Client: A cysteine sits among hydrophobic side chains on a helix of my target, sn-1-specific diacylglycerol lipase ABHD11 from Trichonephila inaurata madagascariensis.

Target: MIILWIANISFSQLFFAPMKLAYKVFEPVNGSNTRLSPLIFLHGIALSKEYWGNIPQIIANNTGRKAYVPDTRNHGESFWSEEFNDQLLMEDLFCFMDDIKAPKAVLIGHSMGGFIACKATLTAVRNS

Starting minibinder: MIDQILAYLDNIDENDDFLAIFLPSDYDDSLSDKENLKKNYPGFSDDDYDILAKIQSKAPFQKI

Predicted structure:
């Protein structure tokens, strides 16, 4: 019993580790207001972090909010996996938020990115 | 797009938890926010769409 418990925890943690995402950071030109939640821009299917162009910098400058622009799995410079579904896309986002130390964020989602934002927002609201 | 995002961010406070701005690819200004969400993001429950529409109401859709 104890051996199976230890082995199961080890394998579970290795198999369920979310994908680390490639990303770009846009800092406000006049400095970030650390009291404000950061922005996370989520691109649509078949796109990448480059979809947003200069929009994240403009928004960051006007709001004082730091902006993060990741590539979701199987897009841009992020890693590729045969495992691709909406649950995994949301889990990658939550892990990304942990990696950047952002317990709160404003999600800005286009197309598929909007669907990820819907799912993440509903999950956060219902678990609070 | 930029104006919609800025308007939304002006209407929230710094203590709001998870917040989202949904940029649907196929917005129809003849439909409500809830109807636009259902059209663009199918597969949620009716209660889910009520929650999402309430979040979106802080920055109503604007034509891009």
């Amino acid at each position: 019993m104890i051996i199976l418990w230890i082995a199961n925890i080890s394998f579970s943690q290795l198999f369920f580790a979310p994908m680390k995402l490639a990303y770009k950071v846009f800092e406000p030109v006049n400095g970030s207001n650390t009291r404000l939640s950061p922005l996370i821009f989520l691109h649509g299917i078949a796109l990448s972090k480059e979809y947003w162009g200069n929009i994240p910098q403009i928004i960051a400058n006007n709001t004082g909010r730091k902006a993060y622009v990741p590539d979701t799995r199987n897009h841009g410079e992020s890693f590729w996996s045969e495992e691709f579904n909406d649950q995994l896309l949301m889990e990658d986002l939550f892990c990304f938020m942990d990696d950047i130390k952002a317990p709160k964020a404003v999600l800005i989602g286009h197309s598929m990115g909007g669907f990820i934002a819907c799912k993440a927002t509903l999950t956060a609201v219902r678990n609070s | 797009m930029i104006d919609q995002i800025l308007a939304y961010l002006d209407n929230i406070d710094e203590n709001d938890d998870f917040l989202a701005i949904f940029l649907p690819s196929d917005y129809d200004d003849s439909l409500s926010d809830k109807e636009n969400l259902k059209k663009n993001y199918p597969g949620f429950s009716d209660d889910d769409y009520d929650i999402l529409a309430k979040i979106q109401s802080k920055a109503p859709f604007q034509k891009i």

Consultant: That is Cys118. The binder covers it, pairs a strand with target Leu107 and Gly109, and lays its first helix against target Ile59. All structures and outcomes here are computed, so they are plausible but unmeasured.

Client: What about the binder mutations Phe22→Gln and Phe44→Tyr? Strand residue Phe22 touches target Ala117 and Cys118; loop residue Phe44 touches Phe115, Cys118, Lys119 and Leu122.

Consultant: The predicted effect is negative. Gln22 loses target Ala117 and Tyr44 loses Lys119. Added polarity may suit this greasy surface poorly.

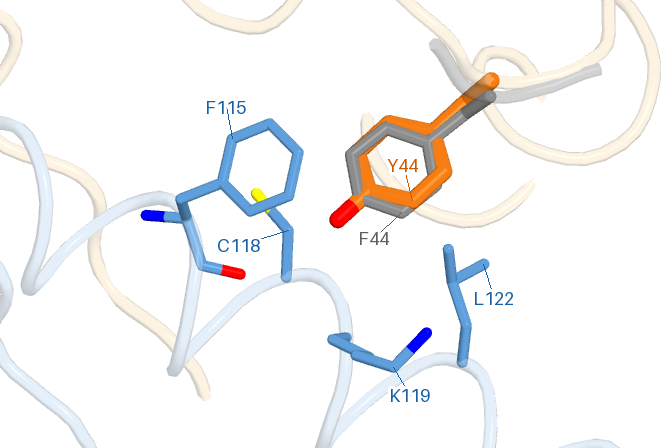
Phe44→Tyr (old side chain gray, new orange) with target Phe115, Cys118, Lys119 and Leu122 (blue). In every panel, a dashed line is a polar contact in that particular model; only those that persist from model to model count as bonds in the text.

Client: Ala20→Val and Leu52→Trp? Strand residue Ala20 grazes target Leu107, Ala117 and Thr121; Leu52, in the third helix, meets Cys118 and Leu122.

Consultant: The calculation strongly disfavors them. No reliable pose emerges, perhaps because the larger side chains cannot fit.

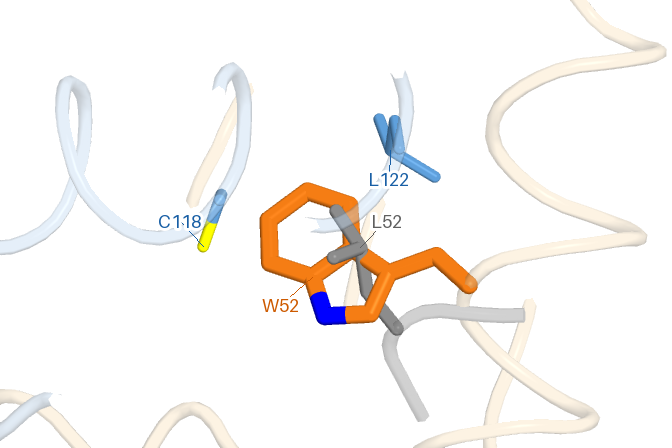
Leu52→Trp with target Cys118 and Leu122.

Client: Asn15→Asp and Ile21→Leu? Loop residue Asn15 brushes target Lys104; Ile21, on the strand, lies against Val106 and Ile108.

Consultant: This variant is superior by the score and becomes the current lead. Leu21 keeps the strand pairing but sheds that packing, and Asp15 still only brushes Lys104. Binder Glu14 gains bonds to target Ser37 and Arg65, which may explain the improvement.

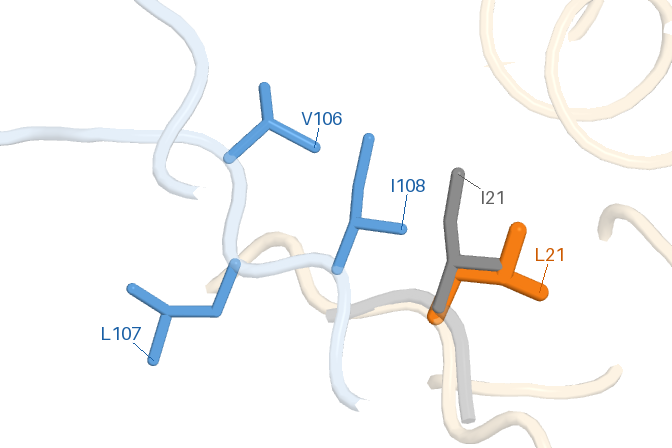
Ile21→Leu with target Val106, Leu107 and Ile108.

Client: Phe18→Tyr and Phe61→Met, both in loops? Phe18 touches target Ala124 and Val125; Phe61 has no lasting partner.

Consultant: They are expected to help, and both carry forward. Tyr18 keeps the packing and hydrogen-bonds to target Ser128 and the Ala124 backbone. Its hydroxyl plausibly anchors the loop, though Met61, still unengaged, could contribute.

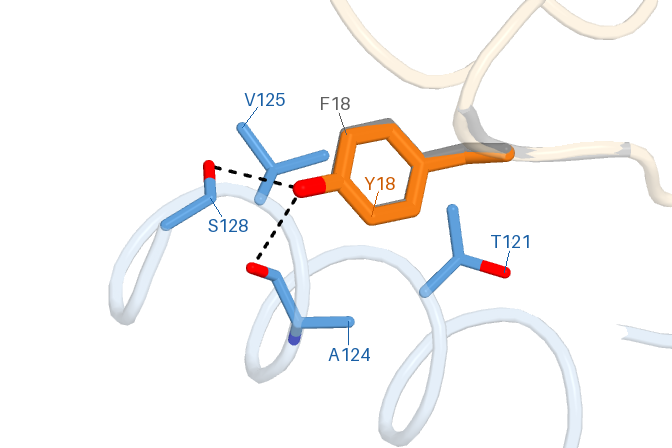
Phe18→Tyr with target Ala124, Val125 and Ser128.

Client: Glu14→Thr and Ile55→Asn? From its loop, Glu14 touches target Leu36, hydrogen-bonds to Ser37 and Lys104, and forms a salt bridge with Arg65. Helical Ile55 meets target Thr121.

Consultant: These are expected to hurt. Asn55 retains its contact, but Thr14 keeps only Leu36. A short, neutral side chain probably cannot sustain that polar network.

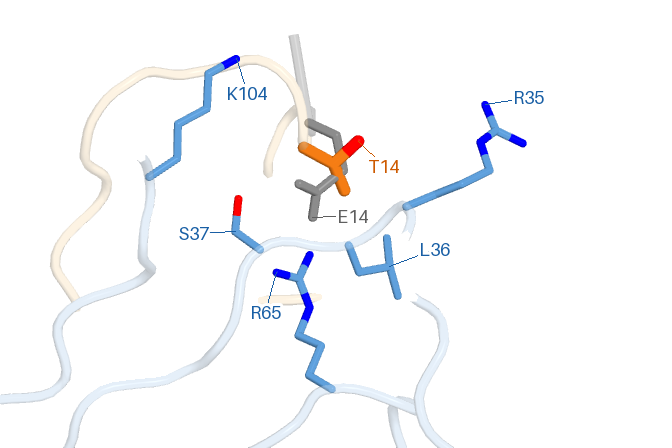
Glu14→Thr with target Leu36, Ser37, Arg65 and Lys104.

Client: Leu19→Asn and Gln62→Lys? Strand residue Leu19 rests on target Lys104 and Val106; loop residue Gln62 makes no stable contact.

Consultant: The predicted effect is neutral, so the current lead stays. Lys62 finds no partner. Asn19 loses Lys104 but keeps Val106 and its backbone bond to target Leu107, which may matter more than hydrophobicity.

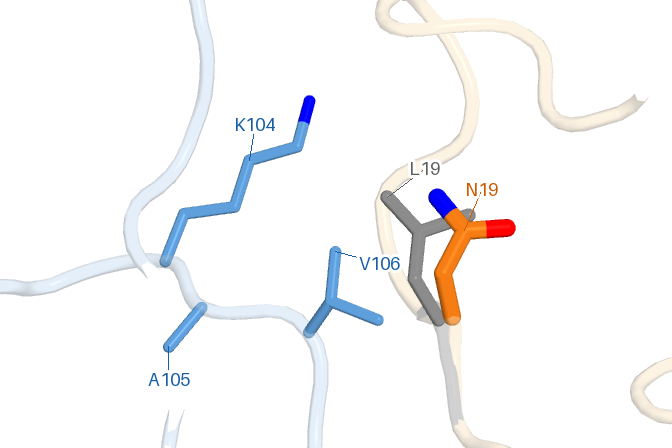
Leu19→Asn with target Lys104, Ala105 and Val106.

Client: Phe22→Leu and Leu52→His? Both originals touch target Cys118.

Consultant: That variant is far inferior by the score. Leu22 adds target Gly114 and His52 adds Thr121, yet binder Glu14 and Tyr18 each lose a hydrogen bond. Burying polar histidine or removing the phenyl ring may be costly.

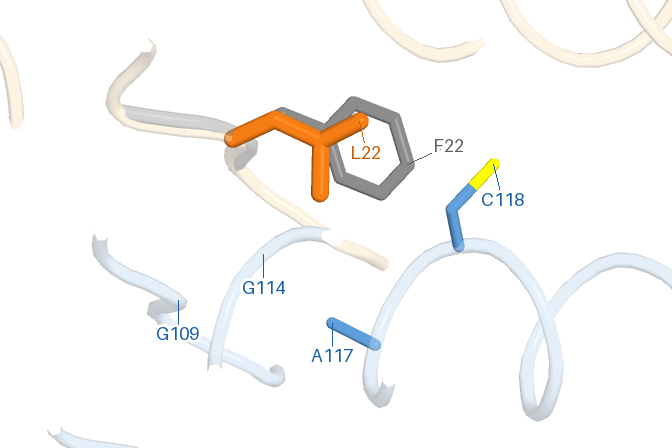
Phe22→Leu with target Gly114, Ala117 and Cys118.

Client: Tyr41→Arg and Ile51→Trp? Loop residue Tyr41 covers target Gly114, Phe115 and Cys118; helical Ile51 meets Leu122 and Val125.

Consultant: The predicted effect is strongly negative. Arg41 forms a salt bridge with target Asp86 but leaves Gly114 and Cys118, while Trp51 adds Thr121. The charge pair probably cannot offset lost aromatic cover or added bulk.

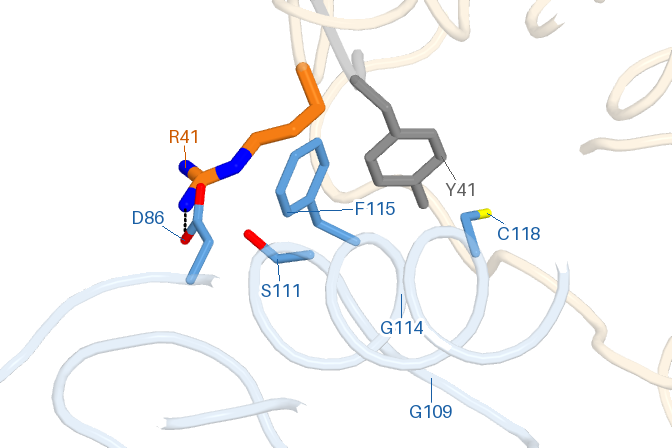
Tyr41→Arg with target Asp86, Gly114, Phe115 and Cys118.

Client: Glu14→Gln and Asp17→Met? Glu14 holds target Ser37 and Arg65; Asp17, in the same loop, skims Lys104.

Consultant: The calculation disfavors them. Met17 gains target Lys104, Ala124 and a backbone bond to Ala105. Gln14 trades its polar network for a hydrogen bond to target Arg35, suggesting that the negative charge matters.

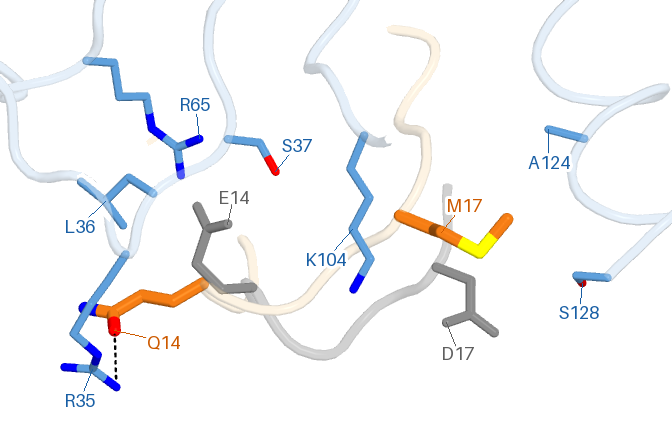
Glu14→Gln and Asp17→Met with target Arg35, Ser37, Arg65, Lys104 and Ala124.

Client: Tyr8→Leu and Tyr18→Trp? Tyr8, in the first helix, grazes target Val106; Tyr18 bonds to Ala124 and Ser128.

Consultant: By the score, this is inferior. Leu8 has no steady partner, and Trp18 exchanges hydrogen bonds for packing against target Phe94, Met97 and Leu107. Binder Leu19 loses its backbone bond, so the larger ring may disturb the strand.

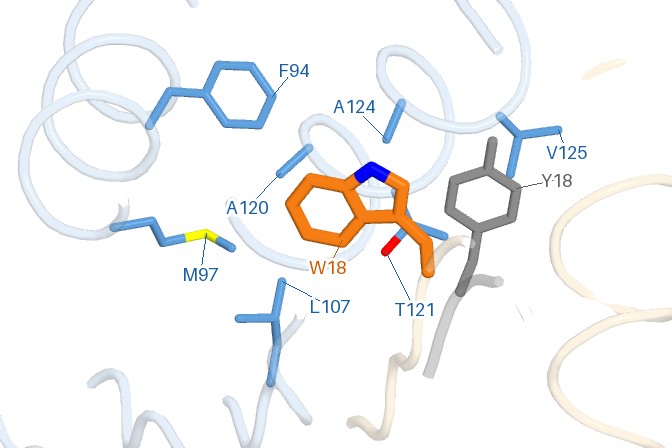
Tyr18→Trp with target Phe94, Met97, Leu107 and Ala124.

Client: Leu19→Met and Phe22→Gly? Leu19 touches target Lys104 and Val106; Phe22 touches Ala117 and Cys118.

Consultant: They are expected to hurt badly. Both positions disengage. Glycine removes the ring and adds flexibility, probably loosening the strand.

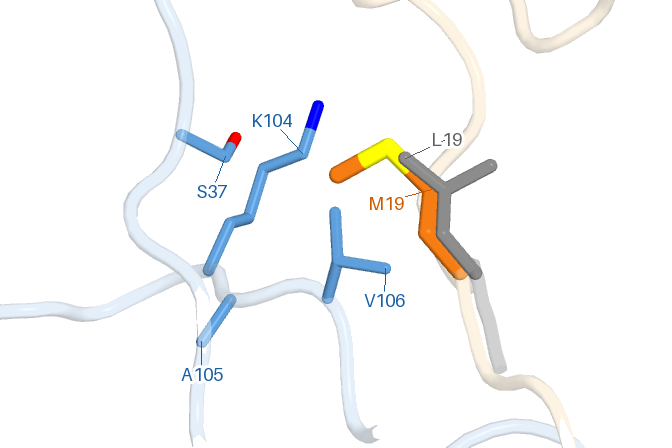
Leu19→Met with target Lys104, Ala105 and Val106.

Client: Leu21→His and Tyr41→Leu? Leu21 pairs with target Leu107 and Gly109; Tyr41 covers Gly114, Phe115 and Cys118.

Consultant: The pair is disfavored by the calculation. The binder shifts, with His21 bonding to the backbone of target Ile6 and Leu41 touching target Ile3. Either original residue may help hold the pose.

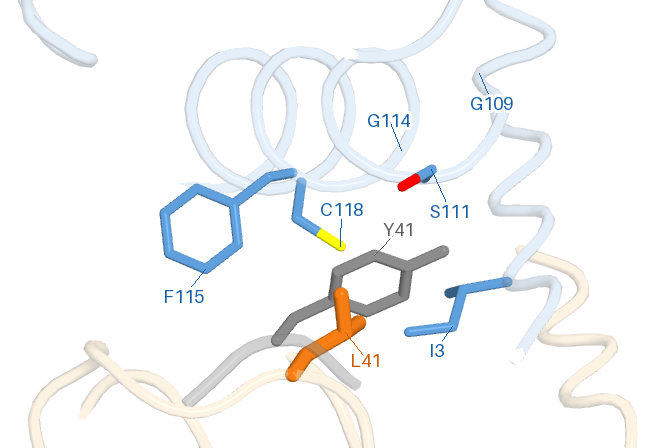
Tyr41→Leu with target Ile3, Gly114, Phe115 and Cys118.

Client: Leu19→Asn with Ala59→Val? Leu19 still rests on target Lys104 and Val106; loop residue Ala59 has no regular partner.

Consultant: The predicted effect is positive, making this the current lead. Asn19 again keeps target Val106 and Leu107, and Val59 stays unengaged. Asn19 is neutral alongside Lys62, so the accompanying mutation seems to matter, but the contacts don't explain how.

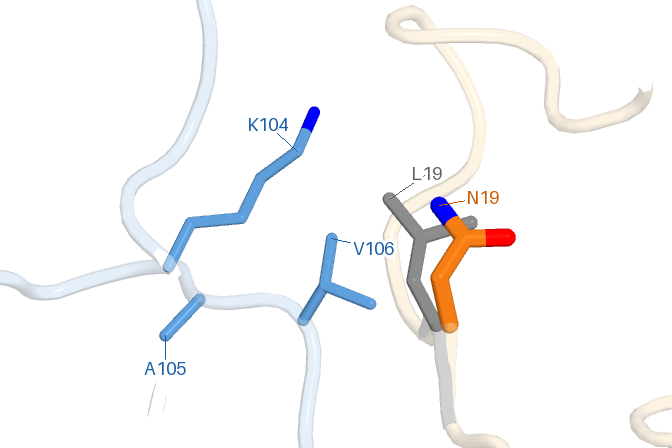
Leu19→Asn with target Lys104, Ala105 and Val106.

Client: Leu23→Met and Leu52→Phe? Strand residue Leu23 touches target Trp52, Gly109 and His110; binder Leu52 meets Cys118 and Leu122.

Consultant: This variant is expected to hurt. Met23 keeps its backbone bonds but loses target Trp52 and His110. Phe52 retains its partners, while binder Tyr18 loses its hydrogen bonds. Leucine's shape may fit better at either position.

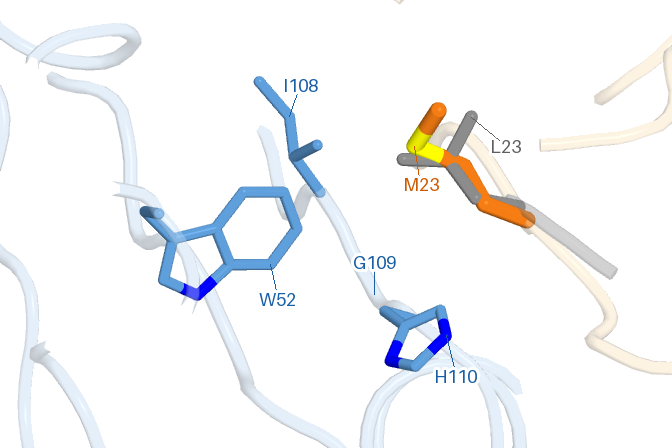
Leu23→Met with target Trp52, Gly109 and His110.

Client: Tyr18→Phe and Ala20→Leu? Tyr18 bonds to target Ala124 and Ser128; Ala20 lightly contacts Leu107 and Thr121.

Consultant: The calculation heavily disfavors this. Phe18 lacks those bonds, and Leu20 reaches target Ala117 and Cys118. Binder Phe22 loses Ala117 and binder Leu23 loses a backbone bond, which suggests crowding along the strand.

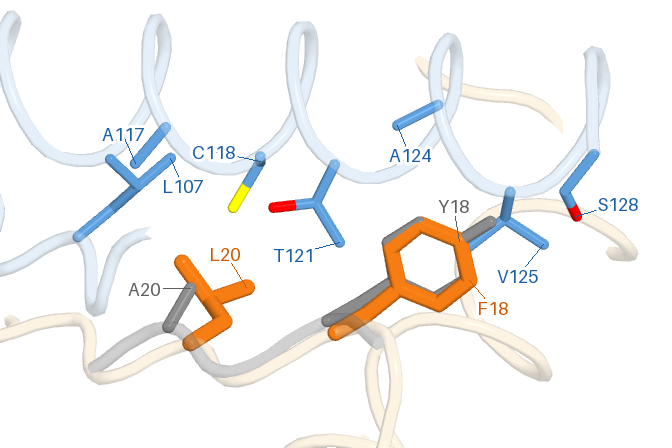
Tyr18→Phe and Ala20→Leu with target Ala117, Cys118, Ala124 and Ser128.

Client: Ile2→Lys and Glu14→Asp? Ile2, in the first helix, touches target Ile55, Ile58 and Ile59; Glu14 holds Ser37 and Arg65.

Consultant: The score is essentially unchanged, and the current lead stays. Lys2 keeps only Ile58, though binder Met1 gains target Tyr51 and Ile55, perhaps compensating. Asp14 preserves the polar network, so either acid appears to serve.

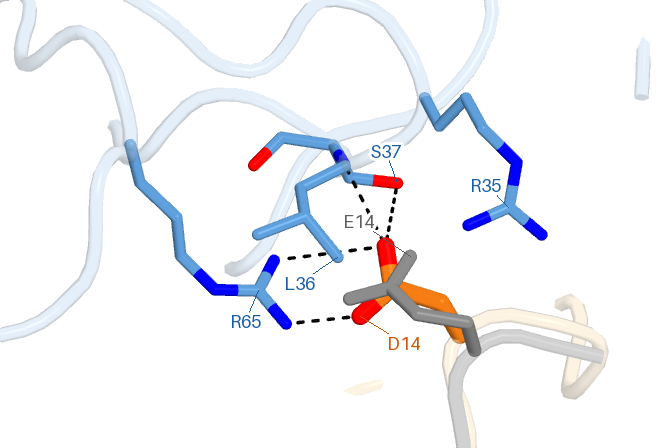
Glu14→Asp with target Leu36, Ser37 and Arg65.

Client: Which design is best overall?

Consultant: The one carrying Asn15→Asp, Phe18→Tyr, Leu19→Asn, Ile21→Leu, Ala59→Val and Phe61→Met. It is far superior to the start by the score, with a confidently predicted interface.

Final design: MIDQILAYLDNIDEDDDYNALFLPSDYDDSLSDKENLKKNYPGFSDDDYDILAKIQSKVPMQKI

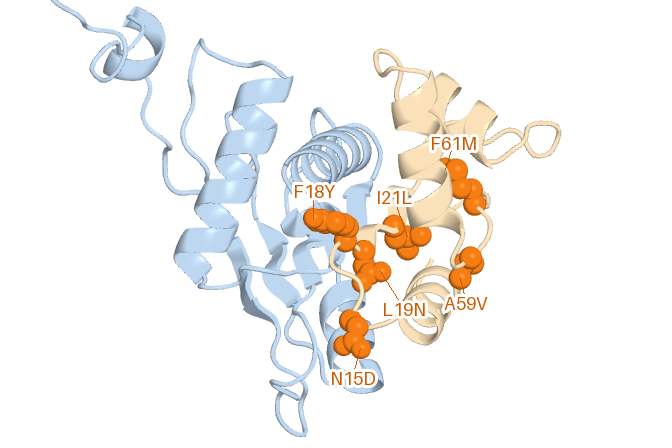
The final complex, with the target pale blue, the binder pale orange and the changed side chains as orange spheres.

Client: What does this target want from a binder?

Consultant: The predictions favor a strand whose residues 19, 21 and 23 pair with the backbone of target Leu107, Gly109 and Ser111, flanked by hydrophobic packing. Binder Ile2, Ile5, Leu6 and Leu9 line one side, with Leu23 against target Trp52. On the other, binder Phe22, Tyr41, Phe44, Ile51 and Leu52 cover the helix bearing Cys118. At the edges, the predictions favor an acid at binder position 14 and a hydrogen-bonding tyrosine at 18, while Asp48 pairs with target Arg126. Position 19 tolerates polar asparagine.

They disfavor variants that enlarge binder Ala20, replace Leu52 with a ring, remove the aromatics at 22 or 41, or neutralize position 14. Because the mutations come in pairs, these individual preferences remain inferences.